Side-chain changes in a nanobody against a DUF4248 protein

A tryptophan on a helix was the most distinctive residue of the target site, which also took in neighbouring aromatic residues and a glycine-containing stretch at the end of the chain. The target was a DUF4248 domain-containing protein from Bacteroidaceae, and the binder was a nanobody. All structures and effects described here were predicted by a structural model and, although plausible, were not verified by experiment.

Target sequence: MKENEHGDGEFRLRIYGKSELACLYFPDRSPETARRNLYRWMYRCPSIREGLAALGHDKHRKFFLKPEVEVIVRGLGEP

Starting nanobody: QVQLQESGGGLVQPGGSLRLSCAASGFTFSYSMMSWVRQAPGEGREWVSAINPNGSRTYYADSVKGRFTIARDNVKNTLYLLMDSLKSDDTAVYYCARVRPRDYERLKANIWGQGTQVTVSS

Structure prediction before any mutation:
């Protein structure tokens, strides 16, 4: 069976599609809404903005690299 | 094994201060949003406060805002609740909890501590 989309399954630190990660944080939203909400939460957290900038995060890329995912979870918490 | 253990509760007079601690083990504390929840005798649980993993964002229920301070030490894997200007209405068992970011102000958590008693009386 697939992991529970409401976050009952184990979260693993790995590469994620941006929509994939966003839907873990906001499982009851469409992928577009989830991504928008995730970026709003990330934007309000200076350590995430600064950490992603230091890693050279490409805002146009469709996924977060593993180090970027770590920066996000250190700011927001595991989904 | 995953564990949260509260300490620092006790008996204090109104207007007094107390610091609660919560020791965490068995999970990555520095990736975790944490909260305090309390339960007064004969009452349901009440959300008190939450803090994001790096400590840069804190949240408080209106009933404690300005009097309580949530803090964390990610080196010692410890969560704190600094309580000032205590009132009799603050009497409760205080629980620390690991929460998902979407649930920070809800009474839902994936790890709960056992609780520490705080009693405010003359």
């Amino acid at each position: 069976m697939k992991e529970n989309e409401h976050g009952d399954g184990e979260f693993r630190l790995r590469i994620y599609g941006k929509s994939e990660l966003a839907c873990l944080y906001f499982p009851d939203r469409s992928p577009e809404t989830a991504r928008r909400n995730l970026y709003r939460w990330m934007y309000r957290c200076p350590s995430i903005r600064e950490g992603l900038a230091a890693l050279g995060h490409d805002k146009h890329r469709k996924f977060f690299l593993k180090p970027e995912v770590e920066v996000i979870v250190r700011g927001l918490g595991e989904p | 094994q995953v564990q949260l253990q509260e300490s620092g509760g006790g008996l204090v007079q109104p207007g007094g201060s107390l610091r609660l601690s919560c020791a965490a083990s068995g999970f990555t504390f520095s990736y975790s949003m944490m909260s305090w929840v309390r339960q007064a005798p004969g009452e349901g649980r009440e959300w008190v406060s939450a803090i994001n993993p790096n400590g840069s964002r804190t949240y408080y229920a209106d009933s404690v805002k300005g009097r309580f301070t949530i803090a964390r030490d990610n080196v010692k894997n410890t969560l704190y609740l600094l309580m000032d200007s205590l009132k009799s209405d603050d009497t409760a068992v205080y629980y620390c909890a690991r929460v998902r970011p979407r649930d920070y102000e809800r009474l839902k958590a994936n790890i709960w501590g056992q609780g520490t008693q705080v009693t405010v009386s003359s």

Residues were numbered sequentially along each chain, not by an antibody scheme. Each variant was built on and compared with the baseline, the best design up to that point.

Changing the binder's Pro53 to Trp, in CDR2, was predicted to be severely damaging. The proline had rested against the target's Arg74, Gly75, Leu76 and Gly77, whereas the tryptophan variant could not be placed reliably. The indole ring was probably too large for a position so close to the target's backbone.

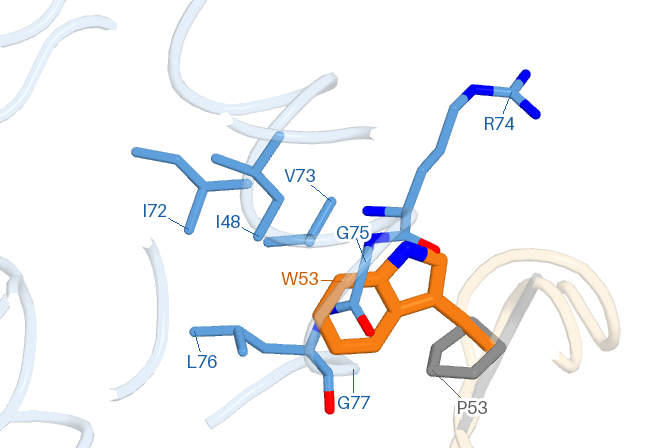
Pro53 to Trp, overlaid on the earlier pose near target Arg74 to Gly77, with the old side chain gray, the new one orange and target residues blue. Only one of the repeated predictions is pictured each time, with dashes for its possible hydrogen bonds; the text counts only contacts that most of the models share.

For Arg57 to Met, also in CDR2, the predicted effect was positive. Arginine had hydrogen-bonded to the backbone of the target's Arg44, but this brought like charges close together. Methionine instead lay against the target's Cys45, suggesting that a neutral, hydrophobic contact free of repulsion outweighed the lost bond. Met57 entered the baseline.

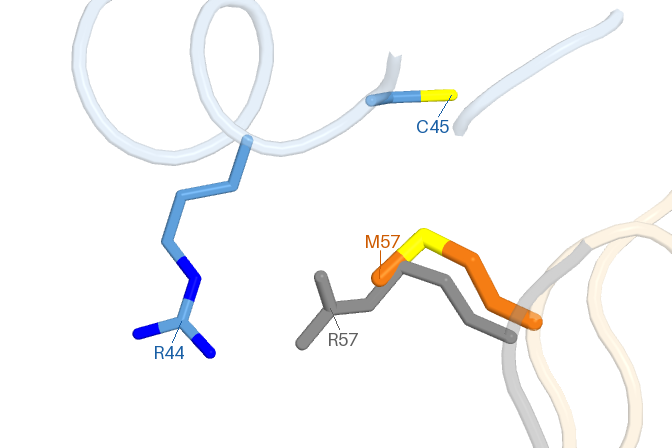
Arg57 to Met, beside target Arg44 and Cys45.

In CDR1, Tyr31 to Val had a strongly negative predicted effect. Valine kept the contacts with the target's Val73 and Glu78, including a backbone hydrogen bond to the latter, but lost tyrosine's hydrogen bond to Glu70 and its packing against Glu70 and Arg74. It was apparently too short to span this patch. The binder's Asn54 also stopped bonding to Arg74, and a new salt bridge from Arg102 to the target's Asp28 did not compensate.

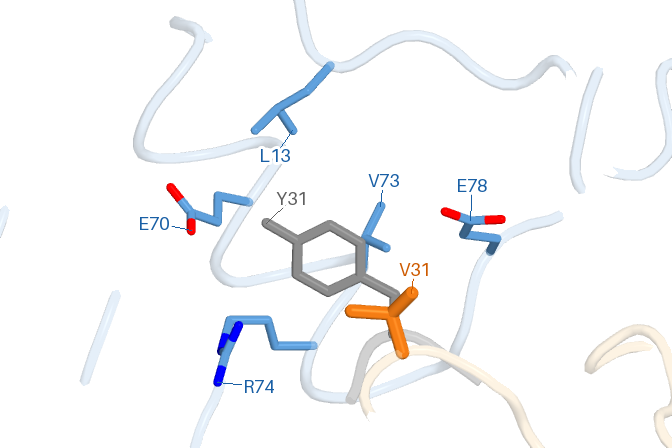
Tyr31 to Val, with target Glu70, Val73, Arg74 and Glu78.

Asn52 to Gln, in CDR2, was predicted to be damaging. Both amides hydrogen-bonded to the backbone of the target's Gly75, and glutamine also packed against it. The contacts did not explain the result, though the longer side chain may have made the same bond less comfortably.

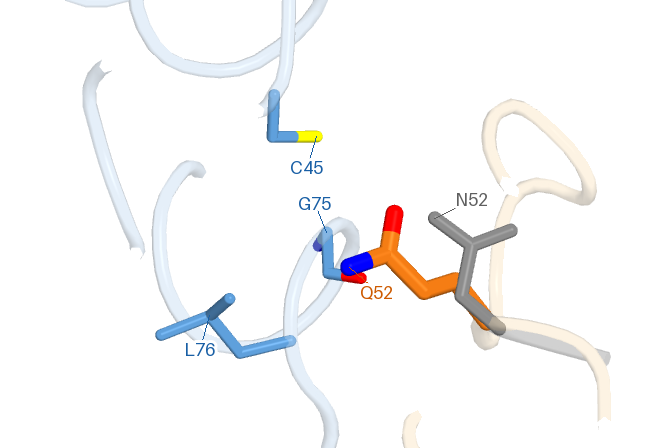
Asn52 to Gln, near target Cys45, Gly75 and Leu76.

The CDR3 change Arg102 to Lys was predicted to be tolerated. Either long, positively charged side chain leaned on the target's Pro27, so the guanidinium group seemed dispensable. With nothing gained, the baseline kept arginine.

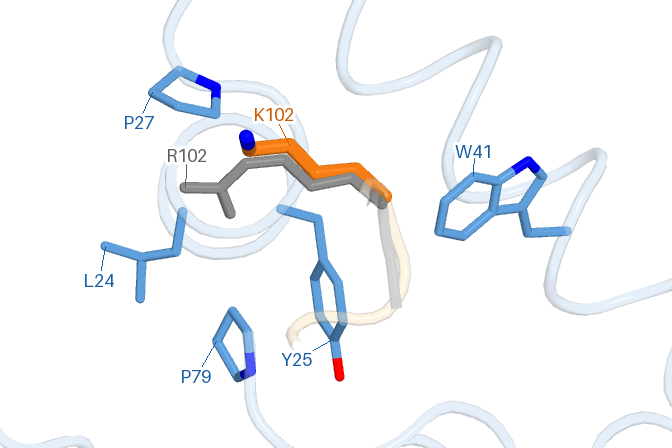
Arg102 to Lys, with target Tyr25, Pro27 and Trp41.

Next door, the predicted effect of Pro101 to Glu was negative. Proline had touched the target's Tyr25, Trp41, Leu76, Gly77 and Glu78, of which glutamate retained only Trp41, and the binder's Arg102 lost contact with Pro27. A carboxylate was probably a poor match for this largely hydrophobic surface.

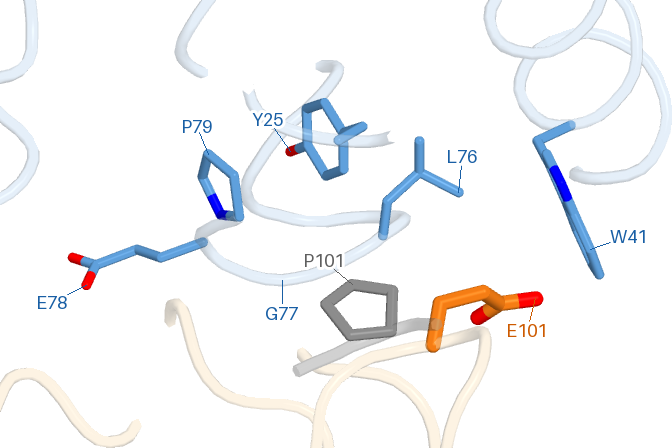
Pro101 to Glu, among target Tyr25, Trp41, Leu76 and Glu78.

Pro101 to Leu and Arg106 to Thr, made together in CDR3, were predicted to be advantageous. Leucine gave up the target's Gly77 and Glu78 but reached Phe26 alongside Tyr25, Trp41 and Leu76. Position 106 had no lasting contact before or after. Elsewhere, the binder's Tyr31, Arg100 and Tyr104 gained contacts with the target's Leu13, Asp8 and Trp41, respectively, while Asn54 lost its bonding to the target's Arg74. Better filling of the hydrophobic patch was a plausible cause, but neither change was tested alone. Both were carried forward.

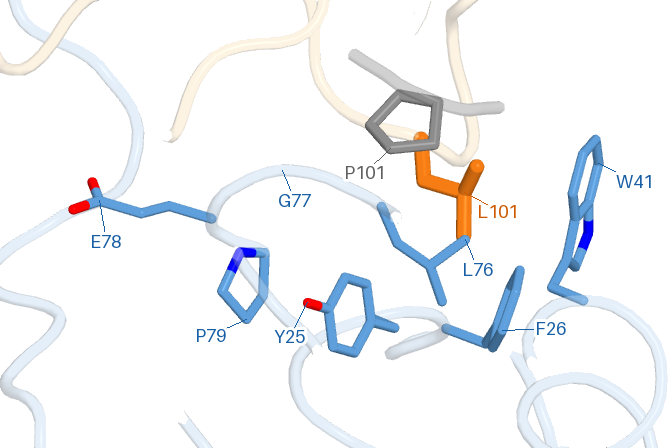
Pro101 to Leu, among target Tyr25, Phe26, Trp41 and Leu76.

Pairing Met33 to Val in CDR1 with Tyr59 to Arg in CDR2 gave a negative predicted effect. Either residue at 33 only grazed the target's Leu76 and Gly77, whereas arginine at 59 abandoned tyrosine's packing on the target's Trp41. Although the binder's Glu105 now touched Trp41, further losses included the salt bridge from Arg98 to the target's Glu78. The missing aromatic contact may have mattered, but the two changes could not be separated.

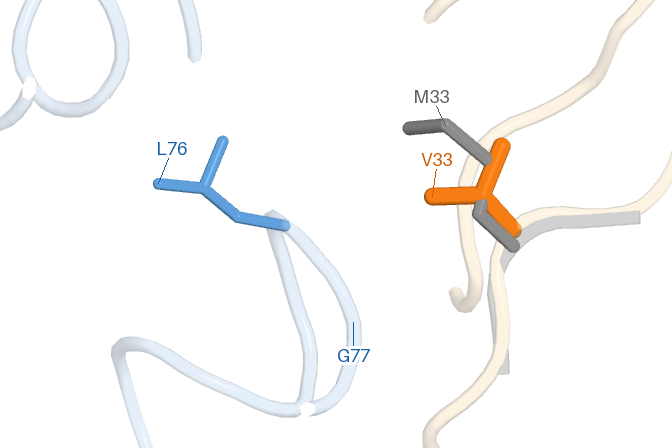
Met33 to Val, near target Leu76 and Gly77.

Pro53 to Val was predicted to be highly damaging. Proline's fit against the target's Arg74 to Gly77 stretch gave way to a complex with no dependable arrangement. Even a modest side chain, if branched close to the backbone, seemed too much for this space.

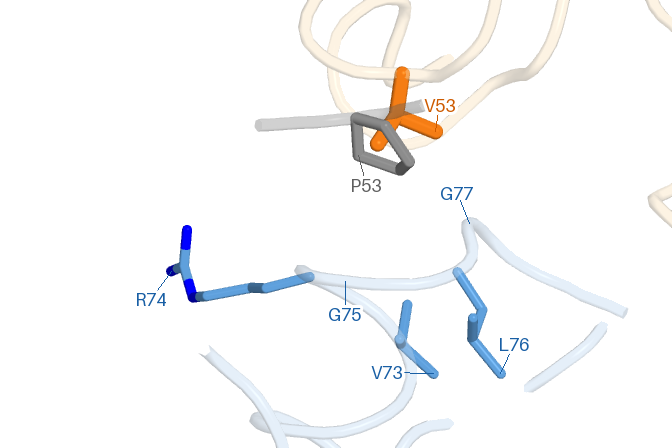
Pro53 to Val, beside target Val73 to Gly77.

With Pro53 to Ala, the predicted effect was neutral. Alanine replaced proline's packing with a backbone hydrogen bond to the target's Gly75, and the binder's Asn54 regained one to Arg74. Taken with tryptophan and valine, this suggested that compactness mattered more than the ring itself. Proline stayed in the baseline.

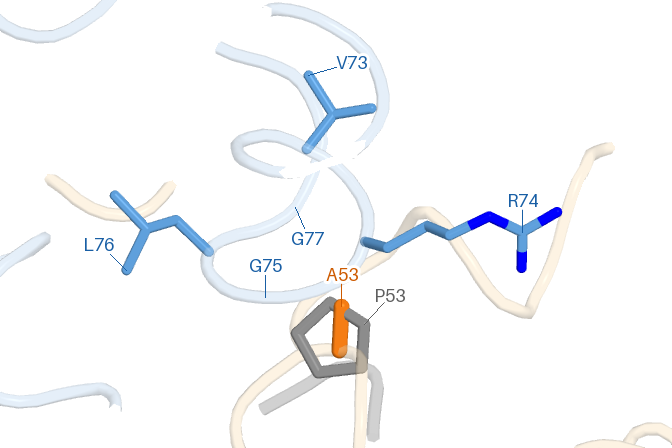
Pro53 to Ala, beside target Val73 to Gly77.

Ile111 to Thr, in CDR3, was predicted to be tolerated and was not adopted. Isoleucine had merely brushed the target's Asn4, and threonine made no persistent contact. Salt bridges from the binder's Arg98 and Arg100 disappeared, as did Tyr31's packing on the target's Glu70, showing that a modelled contact could vanish without evident cost.

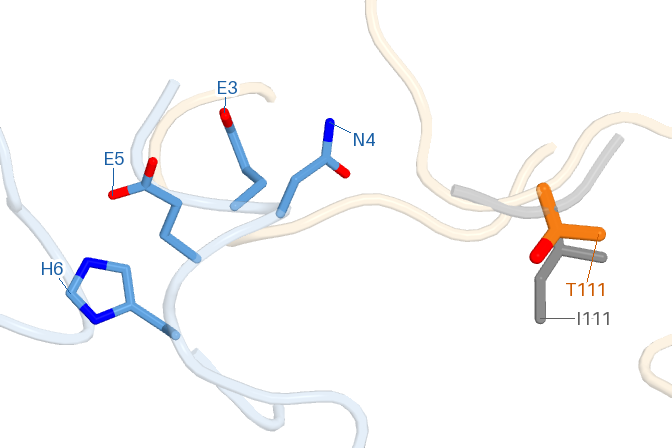
Ile111 to Thr, near target Glu3 to His6.

The predicted effect of Asn52 to Ser was negative. Serine scarcely reached the target's Gly75 and lost the hydrogen bond to its backbone. Since the longer glutamine had also fared worse, asparagine appeared to have the length best suited to this gap.

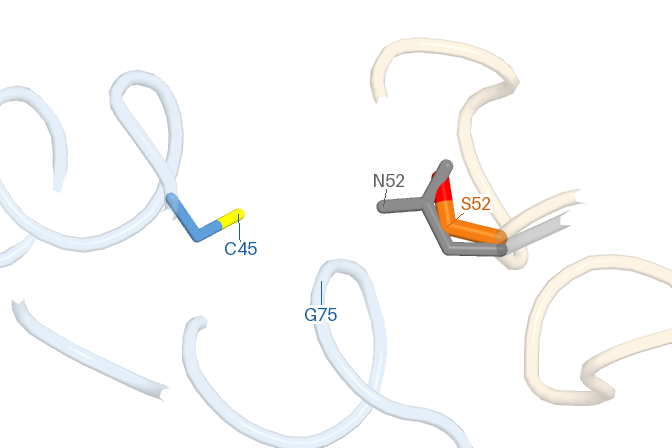
Asn52 to Ser, with target Cys45 and Gly75.

Leu101 to Tyr was predicted to be damaging. Tyrosine held on to the target's Trp41 and Leu76 but lost Tyr25 and Phe26, and the nanobody shifted. Its Asn54 gained contacts with the target's Arg74, while its Arg102 and Tyr104 came away from Pro27 and Trp41. The larger, rigid ring probably could not settle where leucine had.

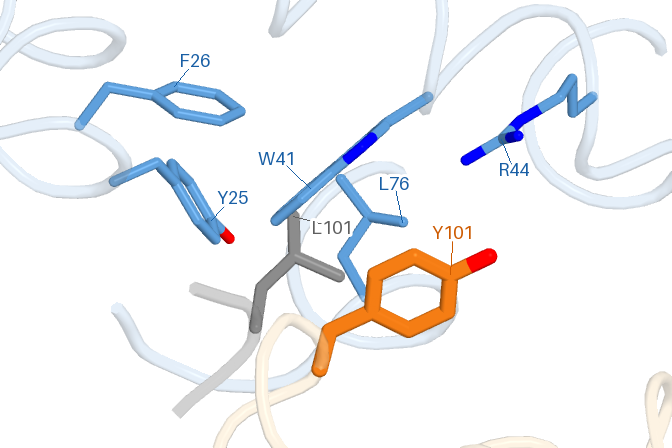
Leu101 to Tyr, among target Tyr25, Phe26, Trp41 and Leu76.

Changing Ser30 to Ala, in CDR1, made no clear predicted difference, and serine stayed. Both residues only skimmed the target's Arg74, so the hydroxyl seemed to contribute little. The salt bridge from Arg100 to the target's Asp8 dropped out without apparent penalty.

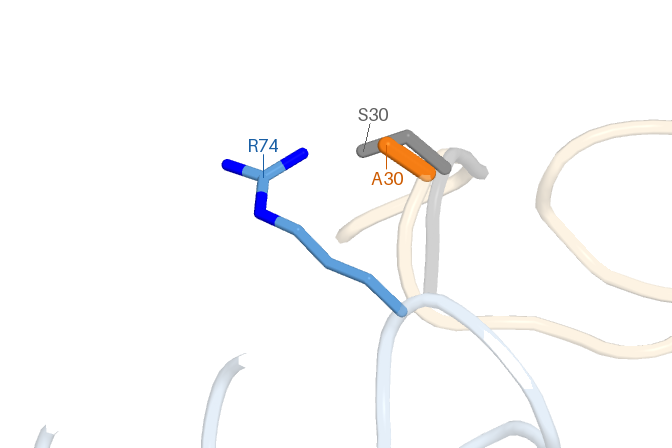
Ser30 to Ala, near target Arg74.

Asn54 to Asp, in CDR2, was predicted to be advantageous. Both side chains hydrogen-bonded to the target's Ser47, and the binder's Arg100 and Trp112 lost their links to Asp8 and Asn4, so no added contact explained the gain. A carboxylate may have accepted the hydrogen bond more strongly or suited the charge of the target's nearby Arg74. Asp54 joined the baseline.

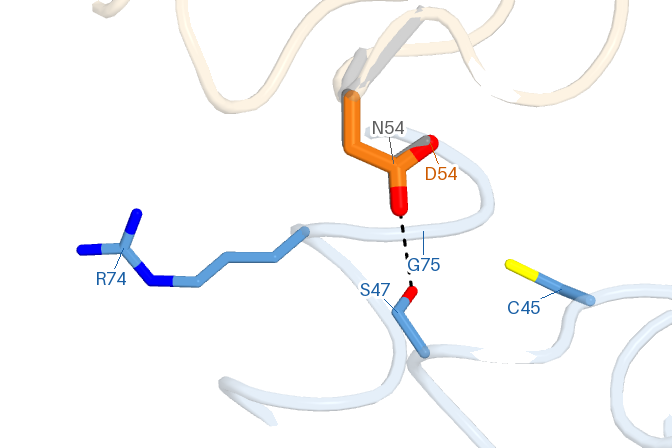
Asn54 to Asp, with target Cys45, Ser47, Arg74 and Gly75.

Ser30 to Trp was predicted to be tolerated, leaving the baseline unchanged. Despite its bulk, tryptophan made only the same glancing contact with the target's Arg74. This position probably lay at the rim of the interface, with room to spare.

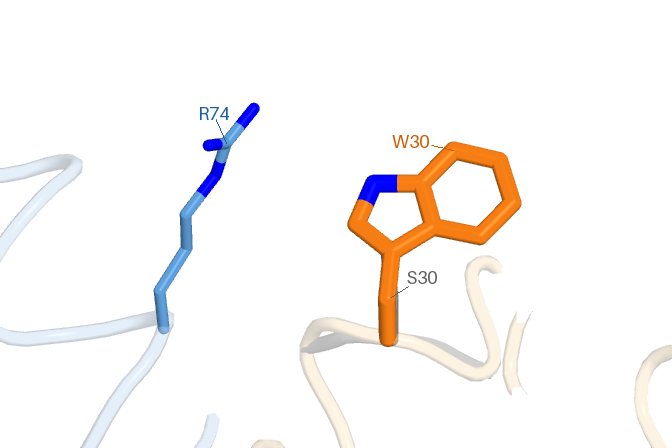
Ser30 to Trp, near target Arg74.

For Leu101 to Phe, the predicted effect was strongly negative. Phenylalanine kept leucine's contacts with the target's Tyr25, Phe26, Trp41 and Leu76 and added a backbone hydrogen bond to Glu78, so the contacts did not account for the drop. As with tyrosine, a flat ring may have fitted less well than a branched aliphatic chain.

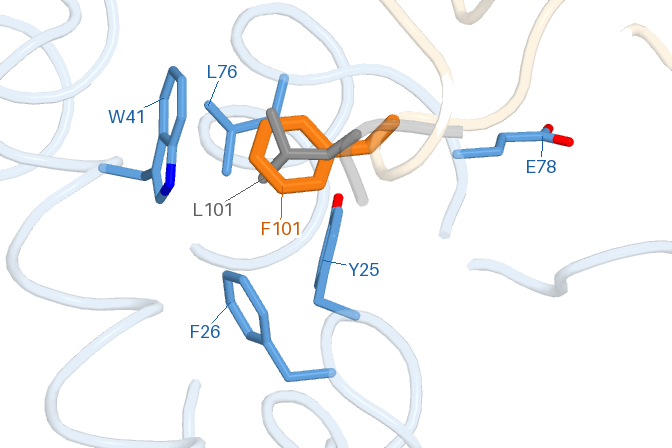
Leu101 to Phe, among target Tyr25, Phe26, Trp41, Leu76 and Glu78.

Glu105 to Arg, in CDR3, had a positive predicted effect and was carried forward. Neither residue touched the target consistently, leaving no direct explanation. The charge reversal might have altered the loop's conformation or its longer-range attraction to acidic target residues.

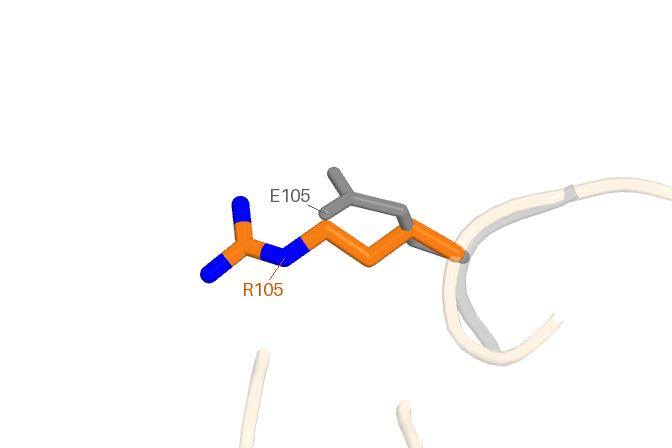
Glu105 to Arg, with no target residue close enough to be drawn.

Together, Arg100 to Tyr and Leu101 to Ala were predicted to be severely damaging. Tyrosine packed against the target's Pro79 as arginine had, but alanine kept only Tyr25 and Leu76, losing Phe26 and Trp41. The binder's Tyr59 and Tyr104 also parted from Trp41. An underfilled hydrophobic patch was a likely cause, although a cost from the change at 100 could not be excluded.

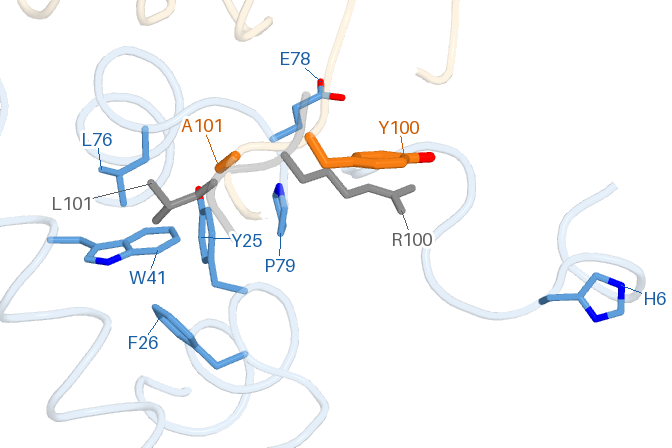
Arg100 to Tyr and Leu101 to Ala, with target Tyr25, Phe26, Trp41, Leu76 and Pro79.

The best design overall combined Asn54 to Asp, Arg57 to Met, Pro101 to Leu, Glu105 to Arg and Arg106 to Thr. It was predicted to be far better than the starting nanobody, and its interface was modelled with confidence.

Final nanobody: QVQLQESGGGLVQPGGSLRLSCAASGFTFSYSMMSWVRQAPGEGREWVSAINPDGSMTYYADSVKGRFTIARDNVKNTLYLLMDSLKSDDTAVYYCARVRLRDYRTLKANIWGQGTQVTVSS

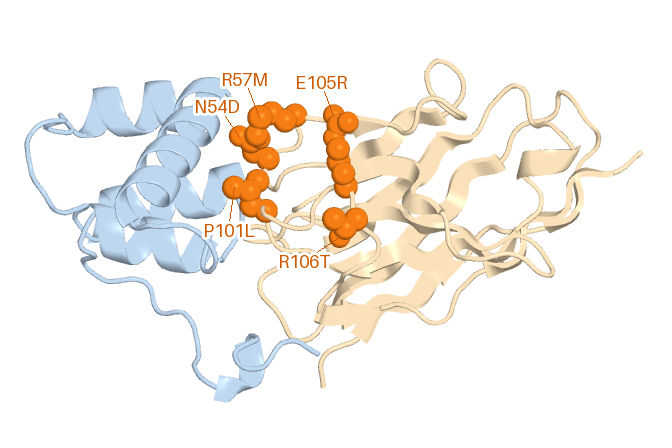
The final complex, with the target pale blue, the binder pale orange and side chains that differ from the start as orange spheres.

Against this target, the predictions favored a binder that surrounded Trp41 with hydrophobic side chains, here Met57, Tyr59, Leu101 and Tyr104, with the leucine also reaching the target's Tyr25, Phe26 and Leu76. Toward the end of the target's chain, they favored Tyr31 reaching Glu70, Asn52 bonding to the Gly75 backbone, and a compact proline or alanine at 53. Aspartate was preferred at 54, facing the target's Ser47, and arginine at 105, for less clear reasons. Binder positions 30, 102 and 111 accepted the changes tried. The predictions argued against bulk or branching at 53, a short side chain at 31, a longer or shorter one at 52, a positive charge at 57 beside the target's Arg44, and acidic, aromatic or probably very small residues at 101.